Substitutions in a nanobody against a Tomitella pyridoxamine 5'-phosphate oxidase family protein

The nanobody covered a surface made mostly of β-strands on its target, a pyridoxamine 5'-phosphate oxidase family protein from Tomitella. This face offered a hydrophobic patch, exposed backbone groups and several charged side chains. All structures, gains and losses described here were calculated, and none was measured.

Target sequence: MTPEGTAADTTPTTLERALPRYGSAYLLTVSDAARPHVVEVSASLAAGLLEVGGHGRRSASNARARPEVTVLCPAVVPGGHALIVDGRASVAEDRLFLTVTRAILHRSGEPEASDVTAPGDAGRCVADCVELAFAHE

Starting nanobody sequence: QVQLQESGGGLVQAGGSLRLSCAASGSIDSDYLVGWYRQAPGKQRELVAVIYGKGTVYADSVKGRFTISRDNAKNTVYLQMDSLRPEDTAVYYCNAQNVWDNGADYWGQGTQVTVSS

Predicted complex (target, then binder):
Amino acid sequence: MTPEGTAADTTPTTLERALPRYGSAYLLTVSDAARPHVVEVSASLAAGLLEVGGHGRRSASNARARPEVTVLCPAVVPGGHALIVDGRASVAEDRLFLTVTRAILHRSGEPEASDVTAPGDAGRCVADCVELAFAHE
Amino acid sequence: QVQLQESGGGLVQAGGSLRLSCAASGSIDSDYLVGWYRQAPGKQRELVAVIYGKGTVYADSVKGRFTISRDNAKNTVYLQMDSLRPEDTAVYYCNAQNVWDNGADYWGQGTQVTVSS
Repeated sequence: MTPEGTAADTTPTTLERALPRYGSAYLLTVSDAARPHVVEVSASLAAGLLEVGGHGRRSASNARARPEVTVLCPAVVPGGHALIVDGRASVAEDRLFLTVTRAILHRSGEPEASDVTAPGDAGRCVADCVELAFAHE
Repeated sequence: QVQLQESGGGLVQAGGSLRLSCAASGSIDSDYLVGWYRQAPGKQRELVAVIYGKGTVYADSVKGRFTISRDNAKNTVYLQMDSLRPEDTAVYYCNAQNVWDNGADYWGQGTQVTVSS
């Protein structure tokens, strides 16, 4: 396991470099009732194609019906970046693949005083959001 | 509509090579995830390899021996099978799925590969 944010480390700029730094991954799918379903999975990447293992039958059923799904890798240490990978699911037999459409590193910033008192964008923290490059062409 | 036709199967001795082709009647452009699956007698159909863009995934049992590739000009996907083993004996099927249209999911009729010891 490679913790994100080691002293000599730099923020990765590609999904290929980011993904191996995480020890956990969760697949988020949406049921017929619009209920998020979350399960821990394994994820491995080949040039913008992410294979998701251990997802279970409910996630596969959700993903067939609603293929826009997300894989979340939580931050390894407090204050570190979570990895969020959006994509479209393709389910064949018992295998689930996600064709990546967006990948970001996300870290909540400390709320500024205006976040507490400003309506409209209320609840929006000063987030550190880094778009990651990926290639599947 | 896409129709898929596999070819290139046959009988080969262990250690030999075969190249399977999956020719599509309709365009299978970069929006298609295309794969090879196989089914041995009495077993469930299993993944062999998939390709999407430059991304490839292989079953552990074939890594290093099989290579999936795609020729968009010929509208064809290939499976190069090297160092064949008797346990590779199966009917091999091509599958193509449009990643933006989950109703676009097509299967070929299969081609037999038999590897003798």

Residues were numbered sequentially along each chain, without an antibody numbering scheme. In the starting model, the binder's Leu33, Val50, Tyr52 and Val57 covered a patch formed by target Leu49, Phe97 and Thr99. CDR3 hydrogen-bonded to target Arg64, Arg88 and Val91, while framework Arg45 formed a salt bridge with target Glu93. Each trial made substitutions in the template, the best design up to that point, and was compared with it.

Trial 1 combined Tyr52→Asp and Gly55→Glu in CDR2, and came out far behind in the prediction. Tyr52 had rested against target Leu49 and Thr99, while Gly55 had grazed target Ala46, Ala47, Leu49 and His136. The variant could not be placed reliably, so its contacts were unknown. Two carboxylates were probably costly beside this largely nonpolar surface, though their effects could not be separated.

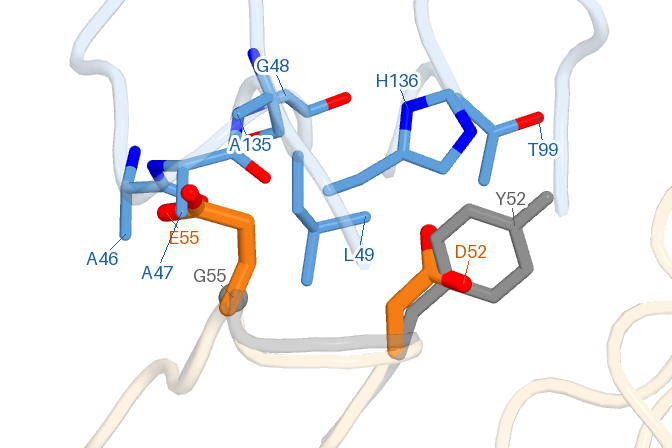
Tyr52→Asp and Gly55→Glu overlaid on the template's pose near target Ala46, Leu49, Thr99 and His136, with old side chains gray, new ones orange and target residues blue. Only one of the repeated predictions is pictured each time, with dashes for its possible hydrogen bonds; some don't hold up in repeat predictions, and the text doesn't count them.

In trial 2, Val50→Leu in CDR2 was disfavored by the calculation. Val50 had sat against target Phe97, and the leucine variant had no dependable pose. Since both side chains are hydrophobic, the longer, differently branched leucine may simply have fitted the space less well.

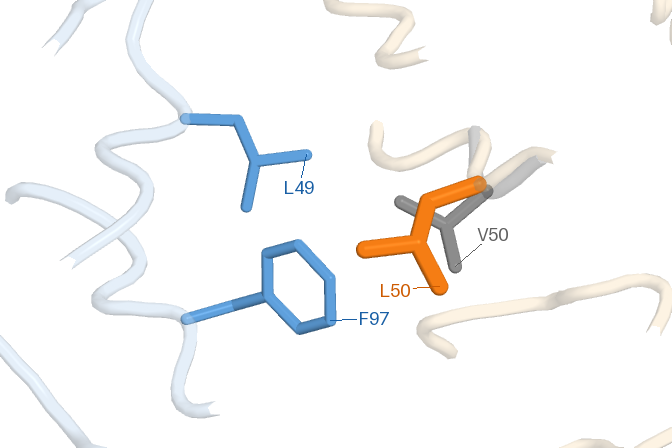
Val50→Leu overlaid on the template's pose, with target Leu49 and Phe97.

With Tyr52→Val in trial 3, the modelled interface deteriorated sharply. No trustworthy arrangement replaced the one in which tyrosine met target Leu49 and Thr99. Valine kept the position nonpolar, but its short side chain, branched next to the backbone, may have suited the site poorly.

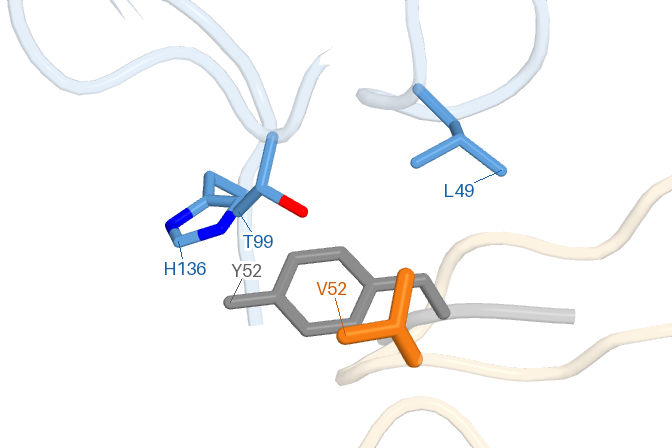
Tyr52→Val beside target Leu49, Thr99 and His136.

Trial 4 made Thr56→Ser in CDR2 and fell behind in the prediction. Thr56 had only brushed target Ala46, and the variant's placement was uncertain. So faint a contact did not explain the cost of losing one methyl group.

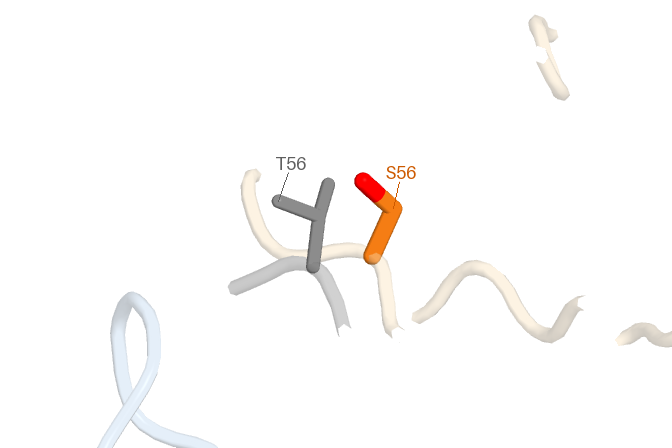
Thr56→Ser, with no target residue close enough to be drawn.

The calculation disfavored Lys54→Ala, the CDR2 substitution of trial 5. Lys54 had lain against target Glu137 and shared a backbone-to-backbone hydrogen bond with target His136, whereas the variant found no reliable pose. Alanine could in principle keep that bond, so the loss more likely involved lysine's long side chain or its positive charge near the target's acidic end.

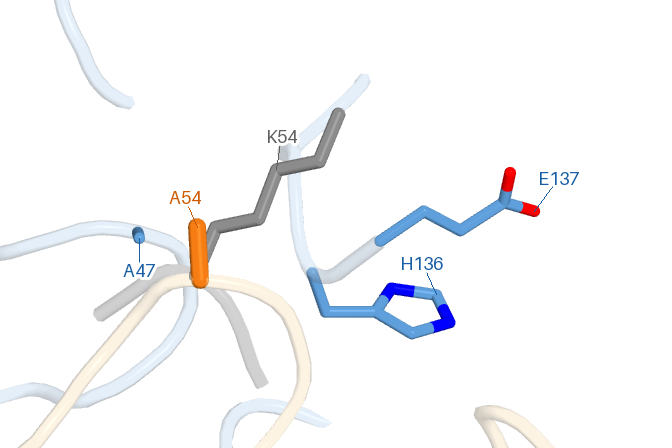
Lys54→Ala near target Ala47, His136 and Glu137.

Trial 6, Tyr52→Glu, came out far behind in the prediction. The ring that had covered target Leu49 and Thr99 was gone, and the complex could not be modelled with confidence. Glutamate had more reach than valine, but shielding its charge from water there was presumably expensive.

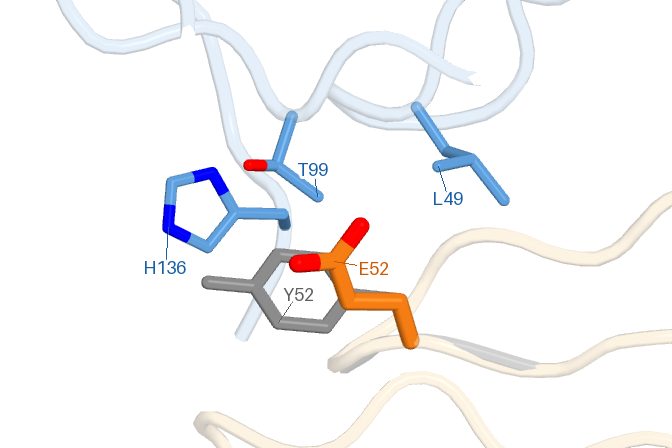
Tyr52→Glu overlaid on the template's pose, with target Leu49, Thr99 and His136.

In trial 7, Thr56→Ile improved the modelled interface. Isoleucine made only glancing contact with target Ala46, just as threonine had, so contacts did not account for the gain. Together with the serine result, it suggested that a β-branched, more hydrophobic residue might support the shape of CDR2. The Ile56 design became the template.

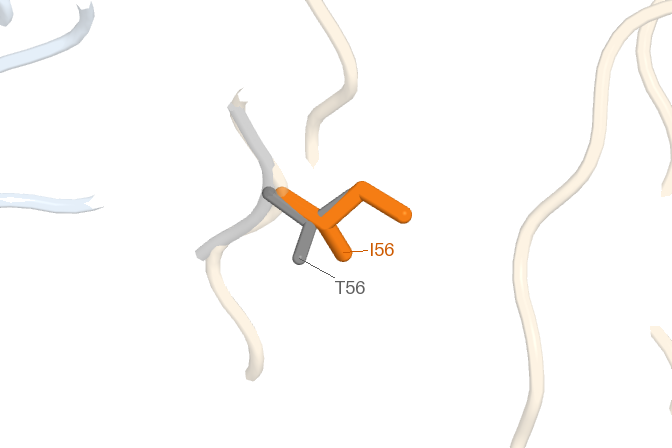
Thr56→Ile, with no target residue within drawing range.

Gln97→Asn in CDR3 was strongly disfavored by the calculation in trial 8. Gln97 had hydrogen-bonded to the backbone of target Val91, and the variant had no settled position on the target. Asparagine carries the same amide on a side chain one carbon shorter, which may have left it unable to reach the strand.

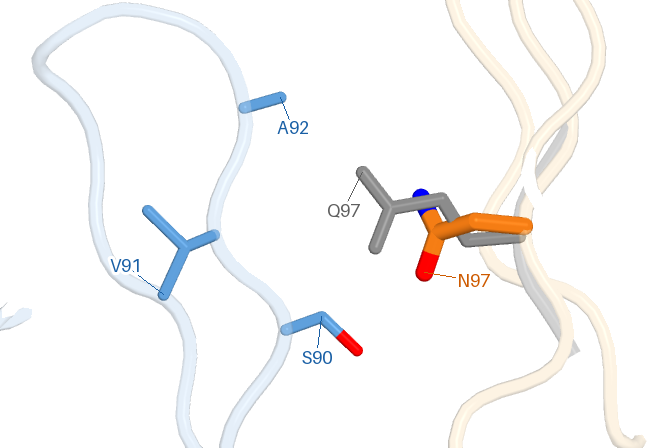
Gln97→Asn overlaid on the template's pose, with target Ser90, Val91 and Ala92.

Trial 9 introduced Val50→Asp, and the modelled interface deteriorated badly. Valine's contact with target Phe97 gave way to a model too uncertain to interpret. A charge against that aromatic ring was probably harder to accommodate than leucine's extra bulk had been.

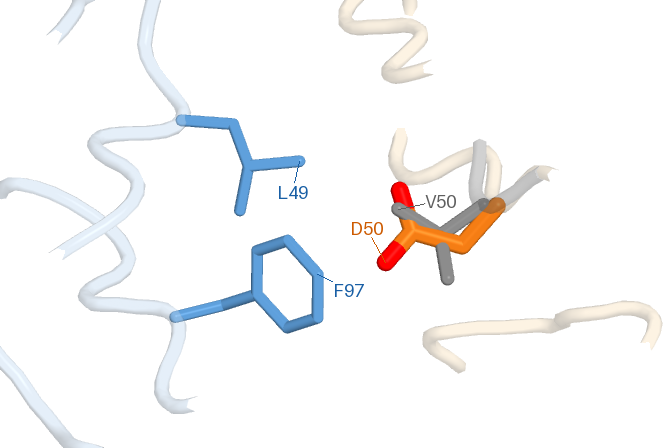
Val50→Asp overlaid on the template's pose, near target Leu49 and Phe97.

Trial 10 paired Ser30→Asn in CDR1 with Gly55→Ser, and came out behind in the prediction. Ser30 had scarcely reached target Glu137, but Asn30 hydrogen-bonded to it. Where Gly55 had skimmed the surface, Ser55 pressed against target Leu49 and hydrogen-bonded to the backbone of target Ala46 and Gly48. The binder's Trp100 also gained contact with target Thr99. These additions did not explain the decline, although new hydrogen bonds need not repay the cost of taking polar groups out of water. Neither substitution was kept.

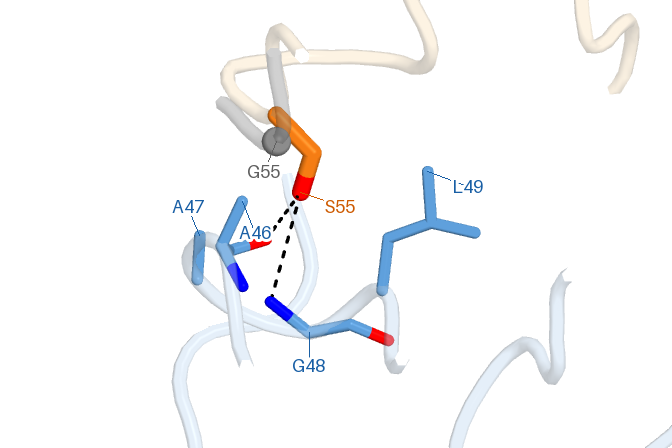
Gly55→Ser beside target Ala46, Ala47, Gly48 and Leu49.

With Gln97→Phe, trial 11 fell far behind in the prediction. Phenylalanine's side chain could not supply the hydrogen bond to target Val91, and no reliable pose emerged. As with asparagine, the result pointed to a need for both polarity and the right reach.

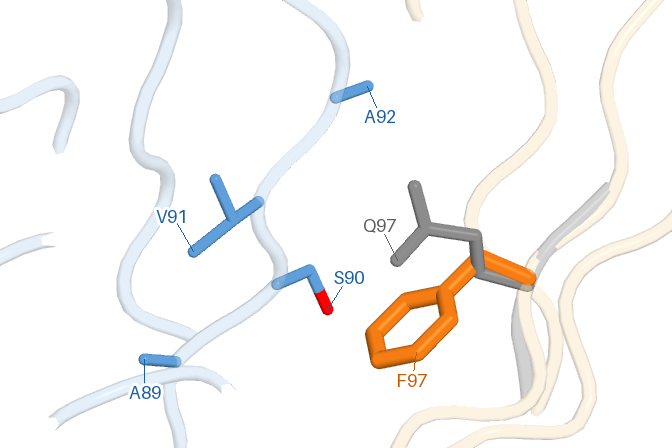
Gln97→Phe overlaid on the template's pose, along target Ala89 to Ala92.

In trial 12, the calculation heavily disfavored Gly103→Arg in CDR3. Gly103 had made no lasting contact with the target, and the variant's placement was unclear, so contacts offered no explanation. Glycine may have allowed a backbone turn that positioned the neighboring binder residues Trp100 and Asn102.

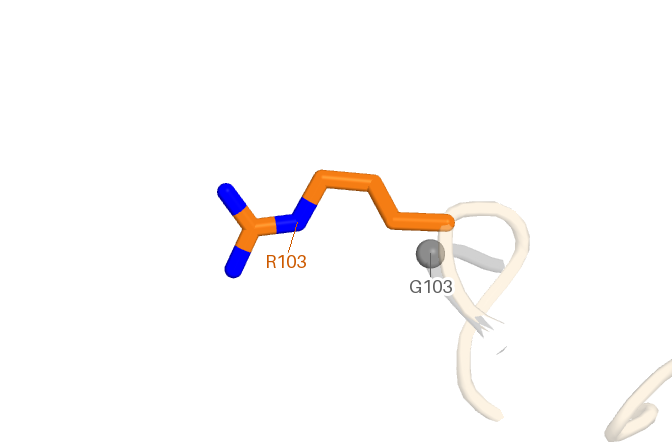
Gly103→Arg overlaid on the template's pose, with no target residue near enough to show.

The modelled interface deteriorated greatly with Ile56→Trp in trial 13. Ile56 had just grazed target Ala46, and the tryptophan variant could not be positioned with confidence. Hydrophobicity alone was apparently insufficient, and the large ring may have disturbed the loop.

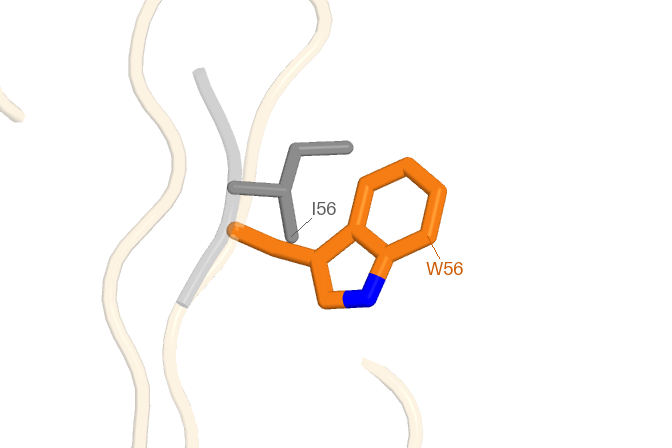
Ile56→Trp, with no target residue close enough to appear.

Trial 14 combined Ser30→Asn with Gly55→Ala and was favored by the calculation. Ala55 nestled against target Ala46 and Leu49, which glycine had only skimmed, and the binder's Trp100 gained contact with target Thr99. Asn30 made no persistent contact, losing serine's faint touch on target Glu137. This variant differed from trial 10 only at position 55, so alanine was preferred to serine there, plausibly because a methyl group suited the nonpolar neighbors. The contribution of Asn30 remained unknown. Both substitutions entered the template.

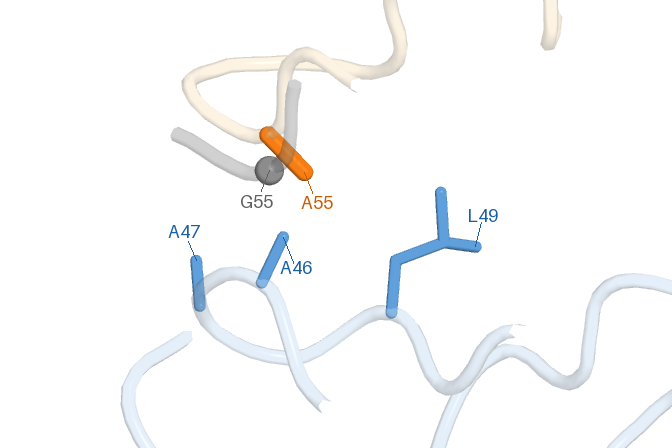
Gly55→Ala next to target Ala46, Ala47 and Leu49.

Trial 15, Tyr52→Leu, came out ahead in the prediction and was kept. Tyrosine had rested firmly on target Leu49 and Thr99, whereas leucine only brushed them and target Glu137. Elsewhere in the binder, Asn30 gained a hydrogen bond to target Glu137 and Leu33 lost contact with target Leu49. Closer packing at position 52 therefore did not explain the gain. Leucine may have let the loops settle differently while staying uncharged and longer than valine, although the other substitutions there had been made in an earlier template.

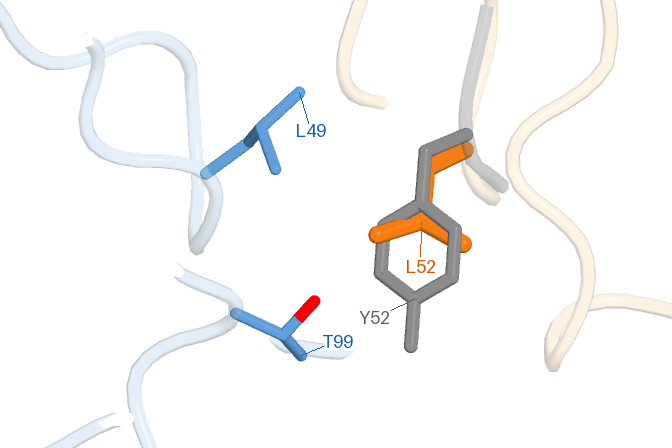
Tyr52→Leu beside target Leu49 and Thr99.

The best design carried Ser30→Asn, Tyr52→Leu, Gly55→Ala and Thr56→Ile. It came out far ahead of the starting nanobody in the prediction, with a confidently modelled interface.

Final nanobody sequence: QVQLQESGGGLVQAGGSLRLSCAASGSIDNDYLVGWYRQAPGKQRELVAVILGKAIVYADSVKGRFTISRDNAKNTVYLQMDSLRPEDTAVYYCNAQNVWDNGADYWGQGTQVTVSS

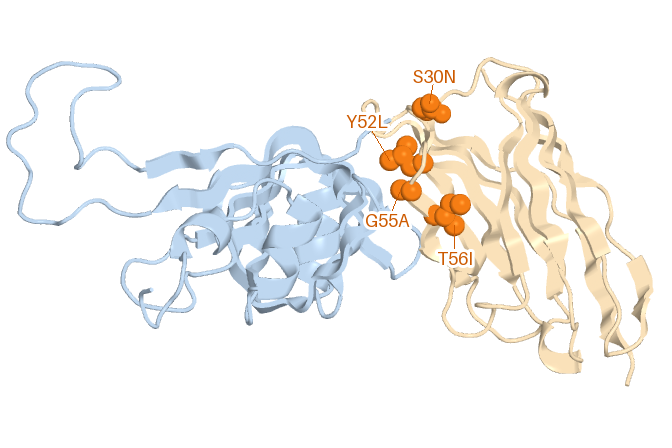
The whole final complex, with the target pale blue, the binder pale orange and the side chains that differ from the start as orange spheres.

Overall, the predictions favored nonpolar cover for the target's hydrophobic patch, with binder Leu33, Leu47, Val50 and Val57 around target Phe97, and Ala55 against target Ala46 and Leu49. They also favored a glutamine at binder position 97 to reach the backbone of target Val91, and a lysine at 54 beside target Glu137. Further modelled anchors, never varied, were binder Tyr37 and Arg45 at target Glu93, Val99 and Trp100 at target Arg88, and Asn102 at target Arg64.

At the interface's margins, the calculations preferred leucine at binder position 52, isoleucine at 56 and glycine at 103. They disfavored acidic residues at 50 and 52, extra bulk at 50, valine at 52, serine in place of alanine at 55, and either serine or tryptophan at 56. Side chains of fitting size and polarity fared best in these predictions, and added contacts alone did not guarantee a gain.